The target is a Mor transcription activator domain-containing protein from Helicobacter, possibly a single domain of it: MRGVLKEICESYKEGMSWEKICKKYGGVNIYVPKVIPSVREQILEEYNGYNKVFLAHKYNLSVRSVEKIVREWNRNSLS

The starting binder is an antibody Fv with a heavy chain (HC) and a light chain (LC): VH: QVQLVQSGAEVKKPGSSVKVSCKASGYTFTRFAHNWVRQAPGQGLEWMGRVILYFDRLDYAEKFKKRVTITADKSTSTAYMELSSLRSEDTAVYYCARSQLLLNPFDYWGQGTLVTVSS VL: EIVLTQSPDFQSVTPKEKVTITCSANSAVDLIYWYQQKPDQSPKLWVHGNTNLASGVPSRFSGSGSGTDFTLTINSLEAEDAATYYCHHIDLYSATFGGGTKVEIK

Predicted starting complex, target first:
């Protein structure tokens, strides 16, 4: 359920008041992760097939490193 | 041969719930996202949410997030979508569709499940 | 939130004529996908990454565009191309479809 915490944080950053946040999300148990996802996992979640250069710059990696992450994922997803 | 096979048509009364299943075969189930999309008679496609077990990740469309629950069972390679508090406006064909990762296109679709909600 | 507006909603076109379908986003997006859906069938991935035809899609189809404006073109309409076409955008927390464009043979 990692999406609810992030949704609350994004809503606050976009100007949603505390009162509105409580009305929308109140009474929900949320999980706050003890560790953030690895850069590898973040790249995989954001990869769209055409943005490896953008992701390399965003995460301060070489394009080749991003390509390797994606190739290894694709290799392990083949049945 | 990639395949997504959905459960059969259902007729429901307003206020009840429906749970649609989508059994996957021919690929590593946990490494693909499974999306739910509905289509009311004569209408367009409407995304409801997705799950990808590898990342322990669920996303719901704002419109449905209070009424929809998406789950997946890796032991049976089956994704589920449950919609509660049904109304007549929920009459639609419900599709499951897979994508490699979150931002990838929906390359294989189930056959669809007609859910009819009538008084 | 991204909203995709397709135009036209419907067109009836003489065989062998050119079909143009547009998809406009309310703000710039990197990628759009296109799907074909025939009556009583599931949608099929038709074009990915704005311009790349999915496997088995005839070369008379082409996708183009960038930013906010995207186009699916059928250079010479065939009978089997009669269908509804949807554009699609996916972001990190949601996904959205255009309203669809129904294409019929005149």
């Amino acid at each position: 359920m990692r999406g609810v915490l992030k949704e609350i944080c994004e809503s606050y950053k976009e100007g949603m008041s505390w009162e509105k946040i409580c009305k929308k999300y109140g009474g929900v148990n949320i999980y706050v992760p003890k560790v953030i996802p690895s850069v590898r996992e973040q790249i995989l979640e954001e990869y769209n097939g055409y943005n490896k250069v953008f992701l390399a710059h965003k995460y301060n990696l070489s394009v080749r490193s991003v390509e390797k992450i994606v190739r290894e994922w694709n290799r392990n997803s083949l049945s | 041969q990639v395949q997504l096979v959905q459960s059969g048509a259902e007729v429901k009364k307003p206020g009840s719930s429906v749970k649609v299943s989508c059994k996957a075969s021919g690929y590593t189930f946990t490494r693909f996202a499974h999306n739910w999309v509905r289509q009311a008679p004569g209408q367009g496609l409407e995304w409801m949410g997705r799950v990808i077990l590898y990342f322990d990740r669920l996303d719901y469309a704002e419109k449905f997030k209070k009424r929809v629950t998406i789950t997946a069972d890796k032991s049976t390679s089956t994704a589920y979508m449950e919609l509660s508090s049904l109304r007549s406006e929920d009459t639609a064909v419900y599709y499951c569709a897979r994508s490699q990762l979150l931002l990838n296109p929906f390359d294989y679709w189930g056959q669809g499940t007609l859910v009819t909600v009538s008084s | 939130e991204i909203v995709l507006t397709q135009s036209p909603d419907f067109q009836s076109v003489t065989p062998k004529e050119k079909v143009t379908i547009t998809c406009s986003a309310n703000s710039a997006v990197d990628l759009i996908y296109w799907y074909q859906q025939k009556p009583d069938q599931s949608p099929k991935l038709w074009v990915h990454g704005n311009t790349n035809l999915a496997s088995g899609v005839p070369s008379r189809f082409s996708g183009s565009g960038s930013g906010t404006d995207f186009t699916l073109t059928i250079n010479s309409l065939e009978a089997e191309d009669a269908a509804t076409y949807y554009c699609h955008h996916i972001d990190l927390y949601s996904a959205t479809f255009g309203g669809g464009t129904k294409v019929e043979i005149k």

The site is partly helical, with Arg40, Glu41, Leu44, Glu45 and Glu46 in one stretch and Trp73, Asn74, Asn76 and Ser77 in another. Loops contribute Arg2, the run from Tyr47 to Tyr50, and the terminal Leu78 and Ser79. Binder residues are marked HC or LC and numbered sequentially along each chain, and unmarked residues belong to the target.

All structures and outcomes here come from computer prediction, and none has been measured. Each mutant is compared with the template, the best design up to that point, which at first is the starting binder.

The first mutant changes HC Arg57 to Phe in CDR-H2 and is expected to be a weaker binder. The arginine forms a salt bridge with Glu45, whereas the phenylalanine finds no lasting contact, and LC Leu92 also comes away from Glu46. An uncharged ring cannot pair with a carboxylate, so the missing bridge is the likely cause. The template is unchanged.

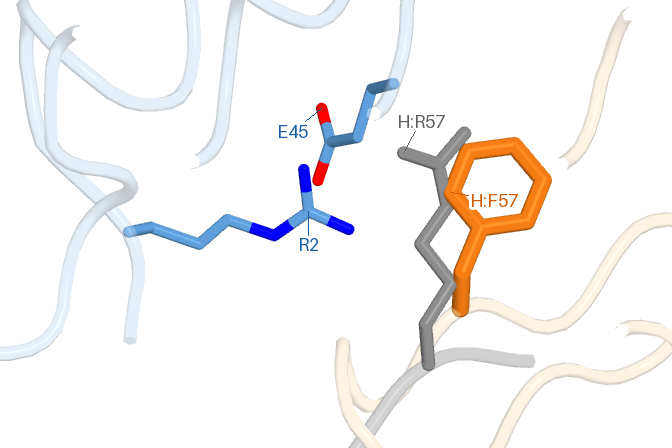
HC Arg57 to Phe is shown with target Arg2 and Glu45, the old side chain in gray, the new one in orange and the target residues in blue. Each close-up shows one of several predicted models, with close polar atoms joined by dashes; the text goes by what most predictions agree on, which may be fewer bonds.

Changing HC Gly26 to Phe in CDR-H1 is predicted to be tolerated, with no appreciable gain or loss. The glycine backbone makes a hydrogen bond to Ser79, and the phenylalanine neither keeps it nor settles against the target. A bond to the very end of a chain, which is often mobile, may be worth little. The edit is not adopted.

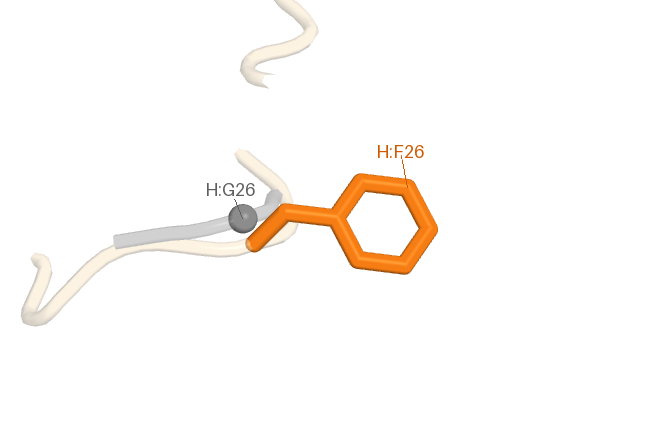
HC Gly26 to Phe is shown with the old binder laid onto the new pose and no target residue close enough to draw.

The next mutant combines LC Tyr33 to Phe in CDR-L1 with LC Gly49 to Phe in CDR-L2, and the pair is expected to reduce affinity. LC Tyr33 only grazes Asn48, and without its hydroxyl it has no stable contact. LC Phe49 packs against Asn48 and Tyr50, where the glycine merely brushes Tyr50. However, LC His48 loses its hydrogen bond to Tyr50, and HC Gln100 switches its hydrogen bond from Ser77 to Asn74. The large ring may displace the target even as it adds packing, but the two edits cannot be judged separately. Both are dropped.

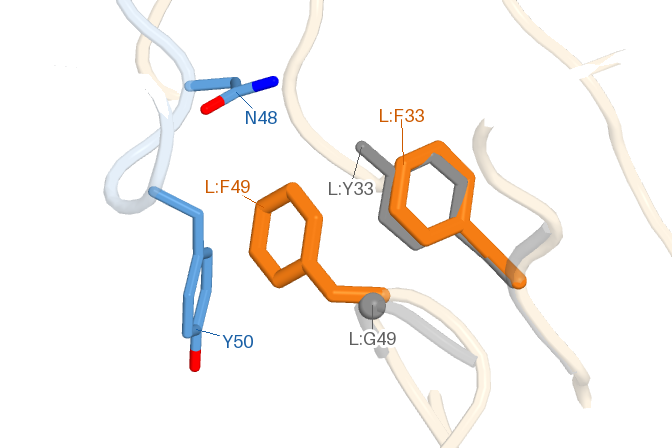
LC Gly49 to Phe and LC Tyr33 to Phe are shown with target Asn48 and Tyr50, the old binder laid onto the new pose.

Together, HC Tyr54 to Asn in CDR-H2 and LC Asn52 to Asp in CDR-L2 are expected to hurt. HC Asn54 still rests on Trp73, as the tyrosine does, and LC Asp52 keeps the hydrogen bond to Tyr50 while adding some packing there. The contacts therefore offer no clear explanation. A small amide may cover the tryptophan less well than a ring, or the new charge may be costly to bury. The template keeps both original residues.

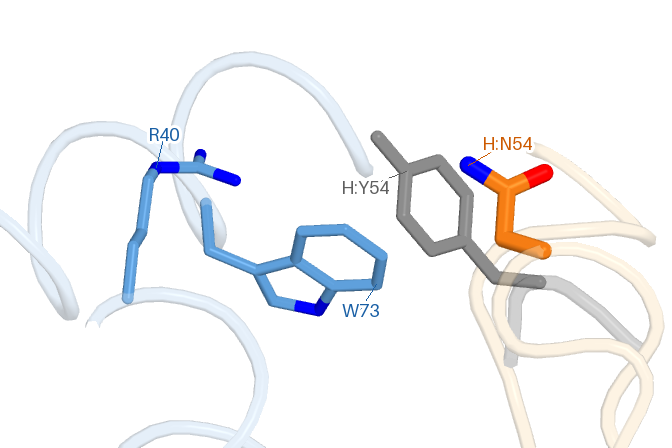
HC Tyr54 to Asn is shown with target Arg40 and Trp73.

With HC Thr28 to Val in CDR-H1, the design is expected to be a stronger binder. The threonine lies only loosely against the stretch from Asn76 to Ser79. The valine packs on Ser77 and Leu78, and its backbone forms a hydrogen bond with that of Ser77. The two side chains have nearly the same shape, but valine carries a methyl in place of the hydroxyl. That nonpolar surface probably suits Leu78 and lets the backbones draw together. This mutant becomes the template.

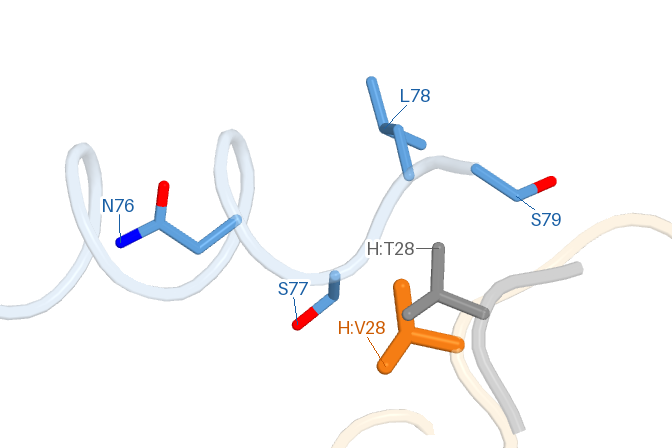
HC Thr28 to Val is shown with target Asn76, Ser77, Leu78 and Ser79.

Made on this new template, HC Arg57 to Phe is predicted to be damaging. As before, the salt bridge to Glu45 disappears, the ring gains nothing in return, and LC Leu92 leaves Glu46. The improvement in CDR-H1 does not appear to make the arginine dispensable, and it stays.

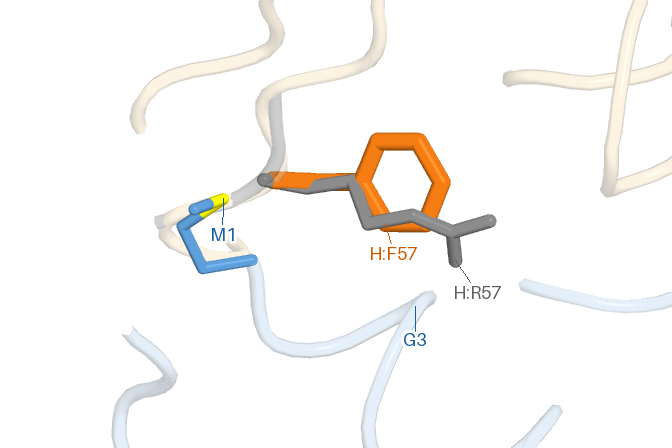
HC Arg57 to Phe is shown with target Met1 and Gly3, the old binder laid onto the new pose.

Nearby in CDR-H2, HC Asp59 to Tyr is expected to reduce affinity. Neither residue holds a contact with the target, so direct interactions do not account for the result. HC Gln100 again trades Ser77 for Asn74, which hints at an indirect effect on how the binder sits. The aspartate is retained.

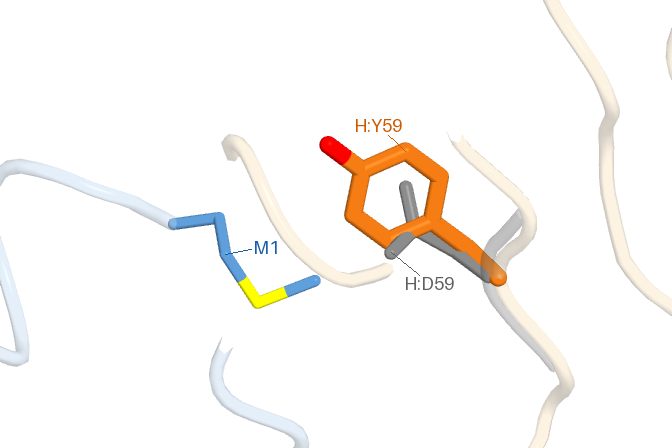
HC Asp59 to Tyr is shown with target Met1, the old binder laid onto the new pose.

The mutant carrying HC Arg57 to Ser is expected to be a weaker binder. Serine is polar, but it is short and neutral, and it replaces the Glu45 salt bridge with no firm contact. Since a small residue fares poorly too, the bulk of phenylalanine is unlikely to be the whole explanation for the earlier results. The template stands.

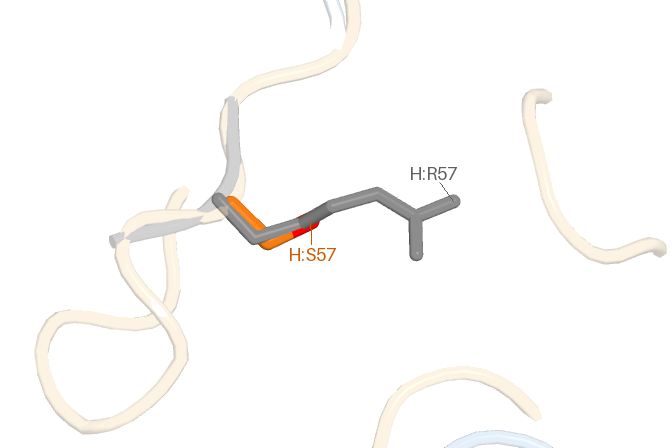
HC Arg57 to Ser is shown with the old binder laid onto the new pose and no target residue near enough to draw.

Pairing HC Arg57 to Tyr with HC Asp59 to Thr is predicted to be damaging. The tyrosine does not take over the interaction with Glu45, and HC Thr59 stays clear of the target, like the aspartate. HC Asp56 comes to rest on Met1, while LC Leu92 loses Glu46. The broken salt bridge is a plausible cause, although the threonine may contribute. Neither edit is kept.

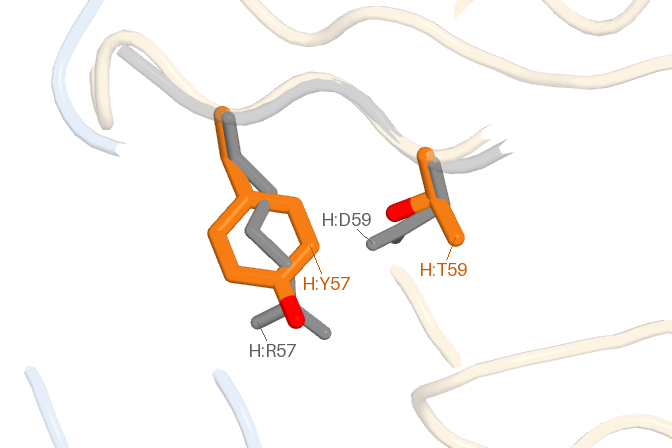
HC Arg57 to Tyr and HC Asp59 to Thr are shown with the old binder laid onto the new pose and no target residue in drawing range.

On its own, HC Arg57 to His is expected to hurt. The histidine makes only glancing contact with Met1, Arg2, Gly3 and Glu45, and the salt bridge is gone. Histidine is shorter than arginine and mostly uncharged at neutral pH. Taken together, the replacements suggest that this position needs both reach and positive charge, and the arginine remains.

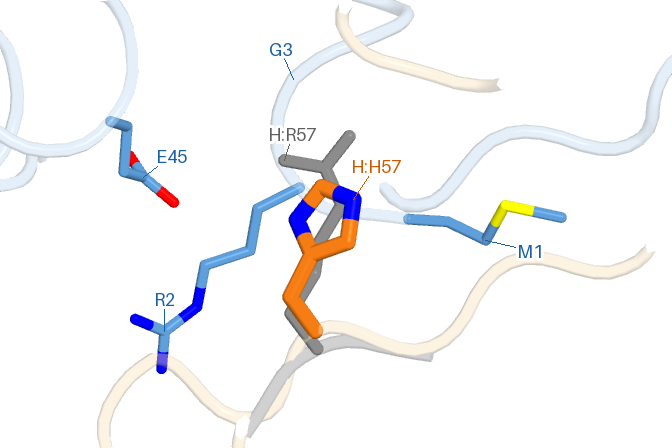
HC Arg57 to His is shown with target Met1, Arg2, Gly3 and Glu45.

Two edits in CDR-H2, HC Ile52 to Phe and HC Asp56 to Glu, are jointly expected to enhance affinity. Neither original residue has a settled contact. HC Phe52 now packs on Trp73, and HC Glu56 reaches the target's Tyr31. In addition, HC Arg31 picks up hydrogen bonds to Ser77 and the backbone of Asn76. An aromatic ring is a natural partner for tryptophan, and glutamate extends one methylene farther than aspartate, so either edit could be responsible. Both enter the template.

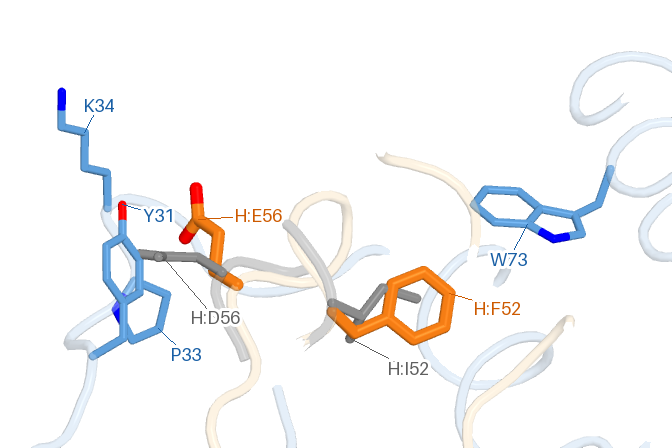
HC Ile52 to Phe and HC Asp56 to Glu are shown with target Tyr31, Pro33, Lys34 and Trp73, the old binder laid onto the new pose.

In CDR-H3, HC Asn104 to Gly is expected to give a weaker binder. The asparagine lightly touches Tyr47, Asn48 and Gly49, and the glycine gives up even that. HC Leu103 gains packing on Tyr47, and HC Gln100 shifts from Ser77 to Asn74. Removing the side chain may leave a gap and make the loop more flexible. The edit is set aside.

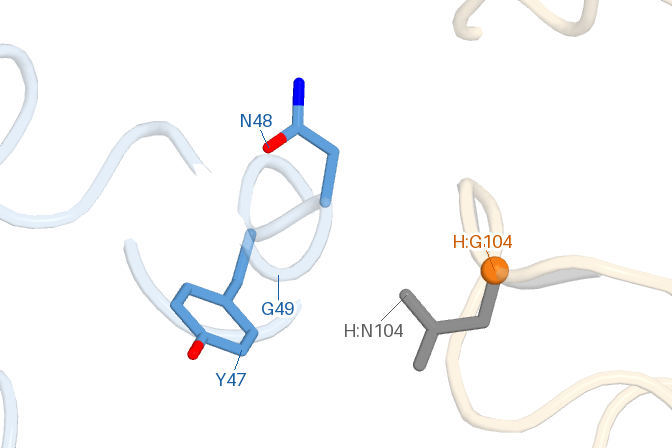
HC Asn104 to Gly is shown with target Tyr47, Asn48 and Gly49.

Changing LC Gly49 to Pro is predicted to be advantageous. Where the glycine only skims Tyr50, the proline packs against it and makes a backbone hydrogen bond to it. Proline's compact ring sits well on aromatic side chains and restrains the backbone, which may give a better fit than the phenylalanine tried earlier. The hydrogen bond from LC His48 to Tyr50 is lost here too, so that bond appears to be replaceable. The proline is carried forward.

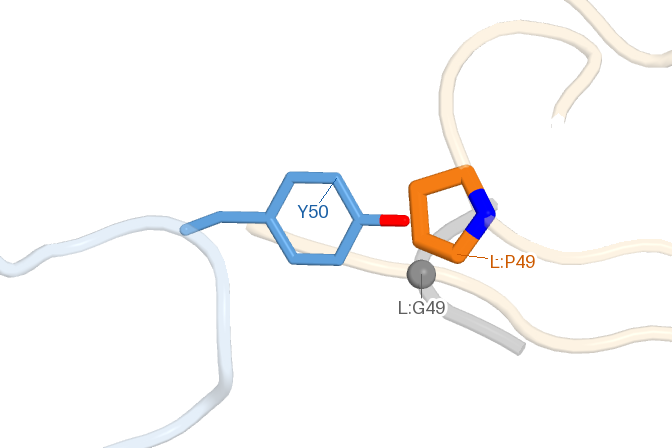
LC Gly49 to Pro is shown with target Tyr50.

The combination of HC Asn104 to Leu and LC Tyr93 to His, the latter in CDR-L3, is expected to help. The leucine turns the asparagine's light touch into packing on Tyr47 and Asn48, and the backbone of HC Gln100 gains a hydrogen bond to Trp73. LC Tyr93 has only a faint contact with Arg2 by this stage, and the histidine holds none. The new packing and the earlier glycine result both suggest that filling the space beside Tyr47 is useful, but this mutant does not isolate the leucine. Both edits join the template.

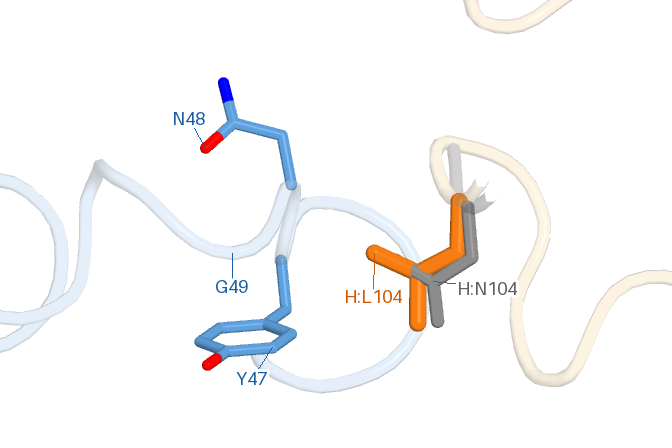
HC Asn104 to Leu is shown with target Tyr47, Asn48 and Gly49.

Making HC Phe55 to Val in CDR-H2 alongside HC Leu103 to Gln in CDR-H3 is expected to reduce affinity. The phenylalanine spans Glu41, Leu44, Glu45 and Trp73. The valine keeps the glutamates and gains packing and a backbone hydrogen bond with Arg2, but it loses Leu44 and Trp73. HC Gln103 stays against Asn48 and exchanges the leucine's packing on Glu46 for hydrogen bonds to the backbone of Glu45 and Glu46. Elsewhere, HC Tyr54 loses its hydrogen bond and packing with Glu41, HC Thr69 bonds to Asn29, and LC Leu92 meets Glu45. The added polar contacts seem not to repay the lost hydrophobic packing, though the cost cannot be assigned to one edit. Neither is adopted.

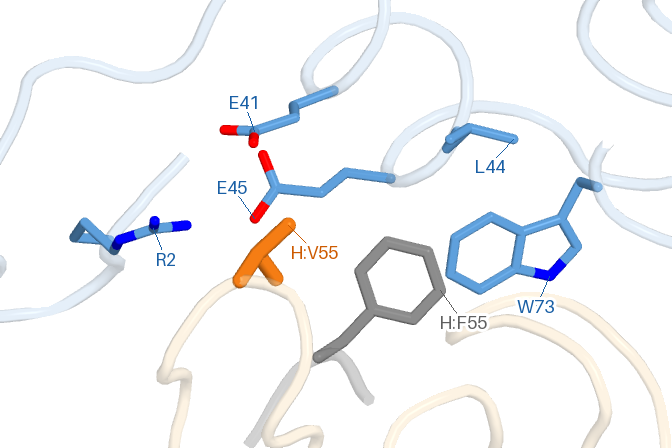
HC Phe55 to Val is shown with target Arg2, Glu41, Leu44, Glu45 and Trp73.

The best design overall carries HC Val28, HC Phe52, HC Glu56, HC Leu104, LC Pro49 and LC His93. Its interface is modelled with confidence, and it is expected to be a far stronger binder than the starting Fv.

Its sequence is: VH: QVQLVQSGAEVKKPGSSVKVSCKASGYVFTRFAHNWVRQAPGQGLEWMGRVFLYFERLDYAEKFKKRVTITADKSTSTAYMELSSLRSEDTAVYYCARSQLLLLPFDYWGQGTLVTVSS VL: EIVLTQSPDFQSVTPKEKVTITCSANSAVDLIYWYQQKPDQSPKLWVHPNTNLASGVPSRFSGSGSGTDFTLTINSLEAEDAATYYCHHIDLHSATFGGGTKVEIK

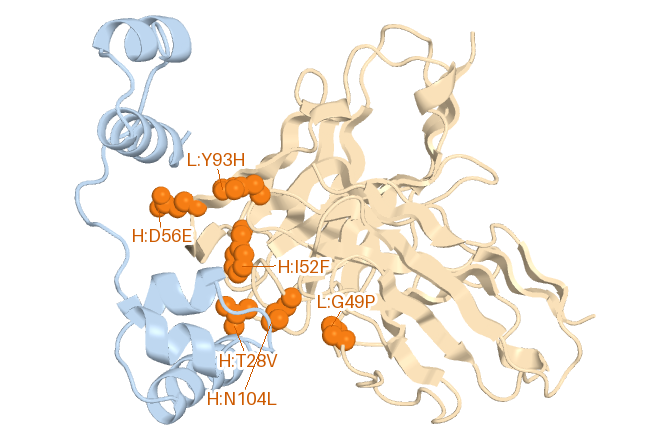
The whole final complex is shown with the target in pale blue, the binder in pale orange and the side chains that differ from the start as orange spheres.

For this target, the predictions favor large nonpolar side chains over Leu44, Tyr47 and Trp73. Aromatic rings at HC 52, 54 and 55 gather around Trp73, while leucines at HC 101 to 104 cover the stretch from Leu44 to Asn48. Glu45 calls for a long, positively charged partner, supplied by HC Arg57. The target's C-terminal end is suited by a small hydrophobic residue at HC 28, with HC Arg31 hydrogen bonding to Asn76 and Ser77. Tyr50 is best met by a compact proline at LC 49, supported by packing from LC Leu31 and a hydrogen bond from LC Asn52.

The predictions argue against Phe, Ser or His at HC 57, Tyr at HC 59 and Gly at HC 104. Less firmly, because the evidence comes from paired edits, they disfavor shrinking the rings at HC 54 and 55, making HC 103 polar, or placing a bulky ring at LC 49.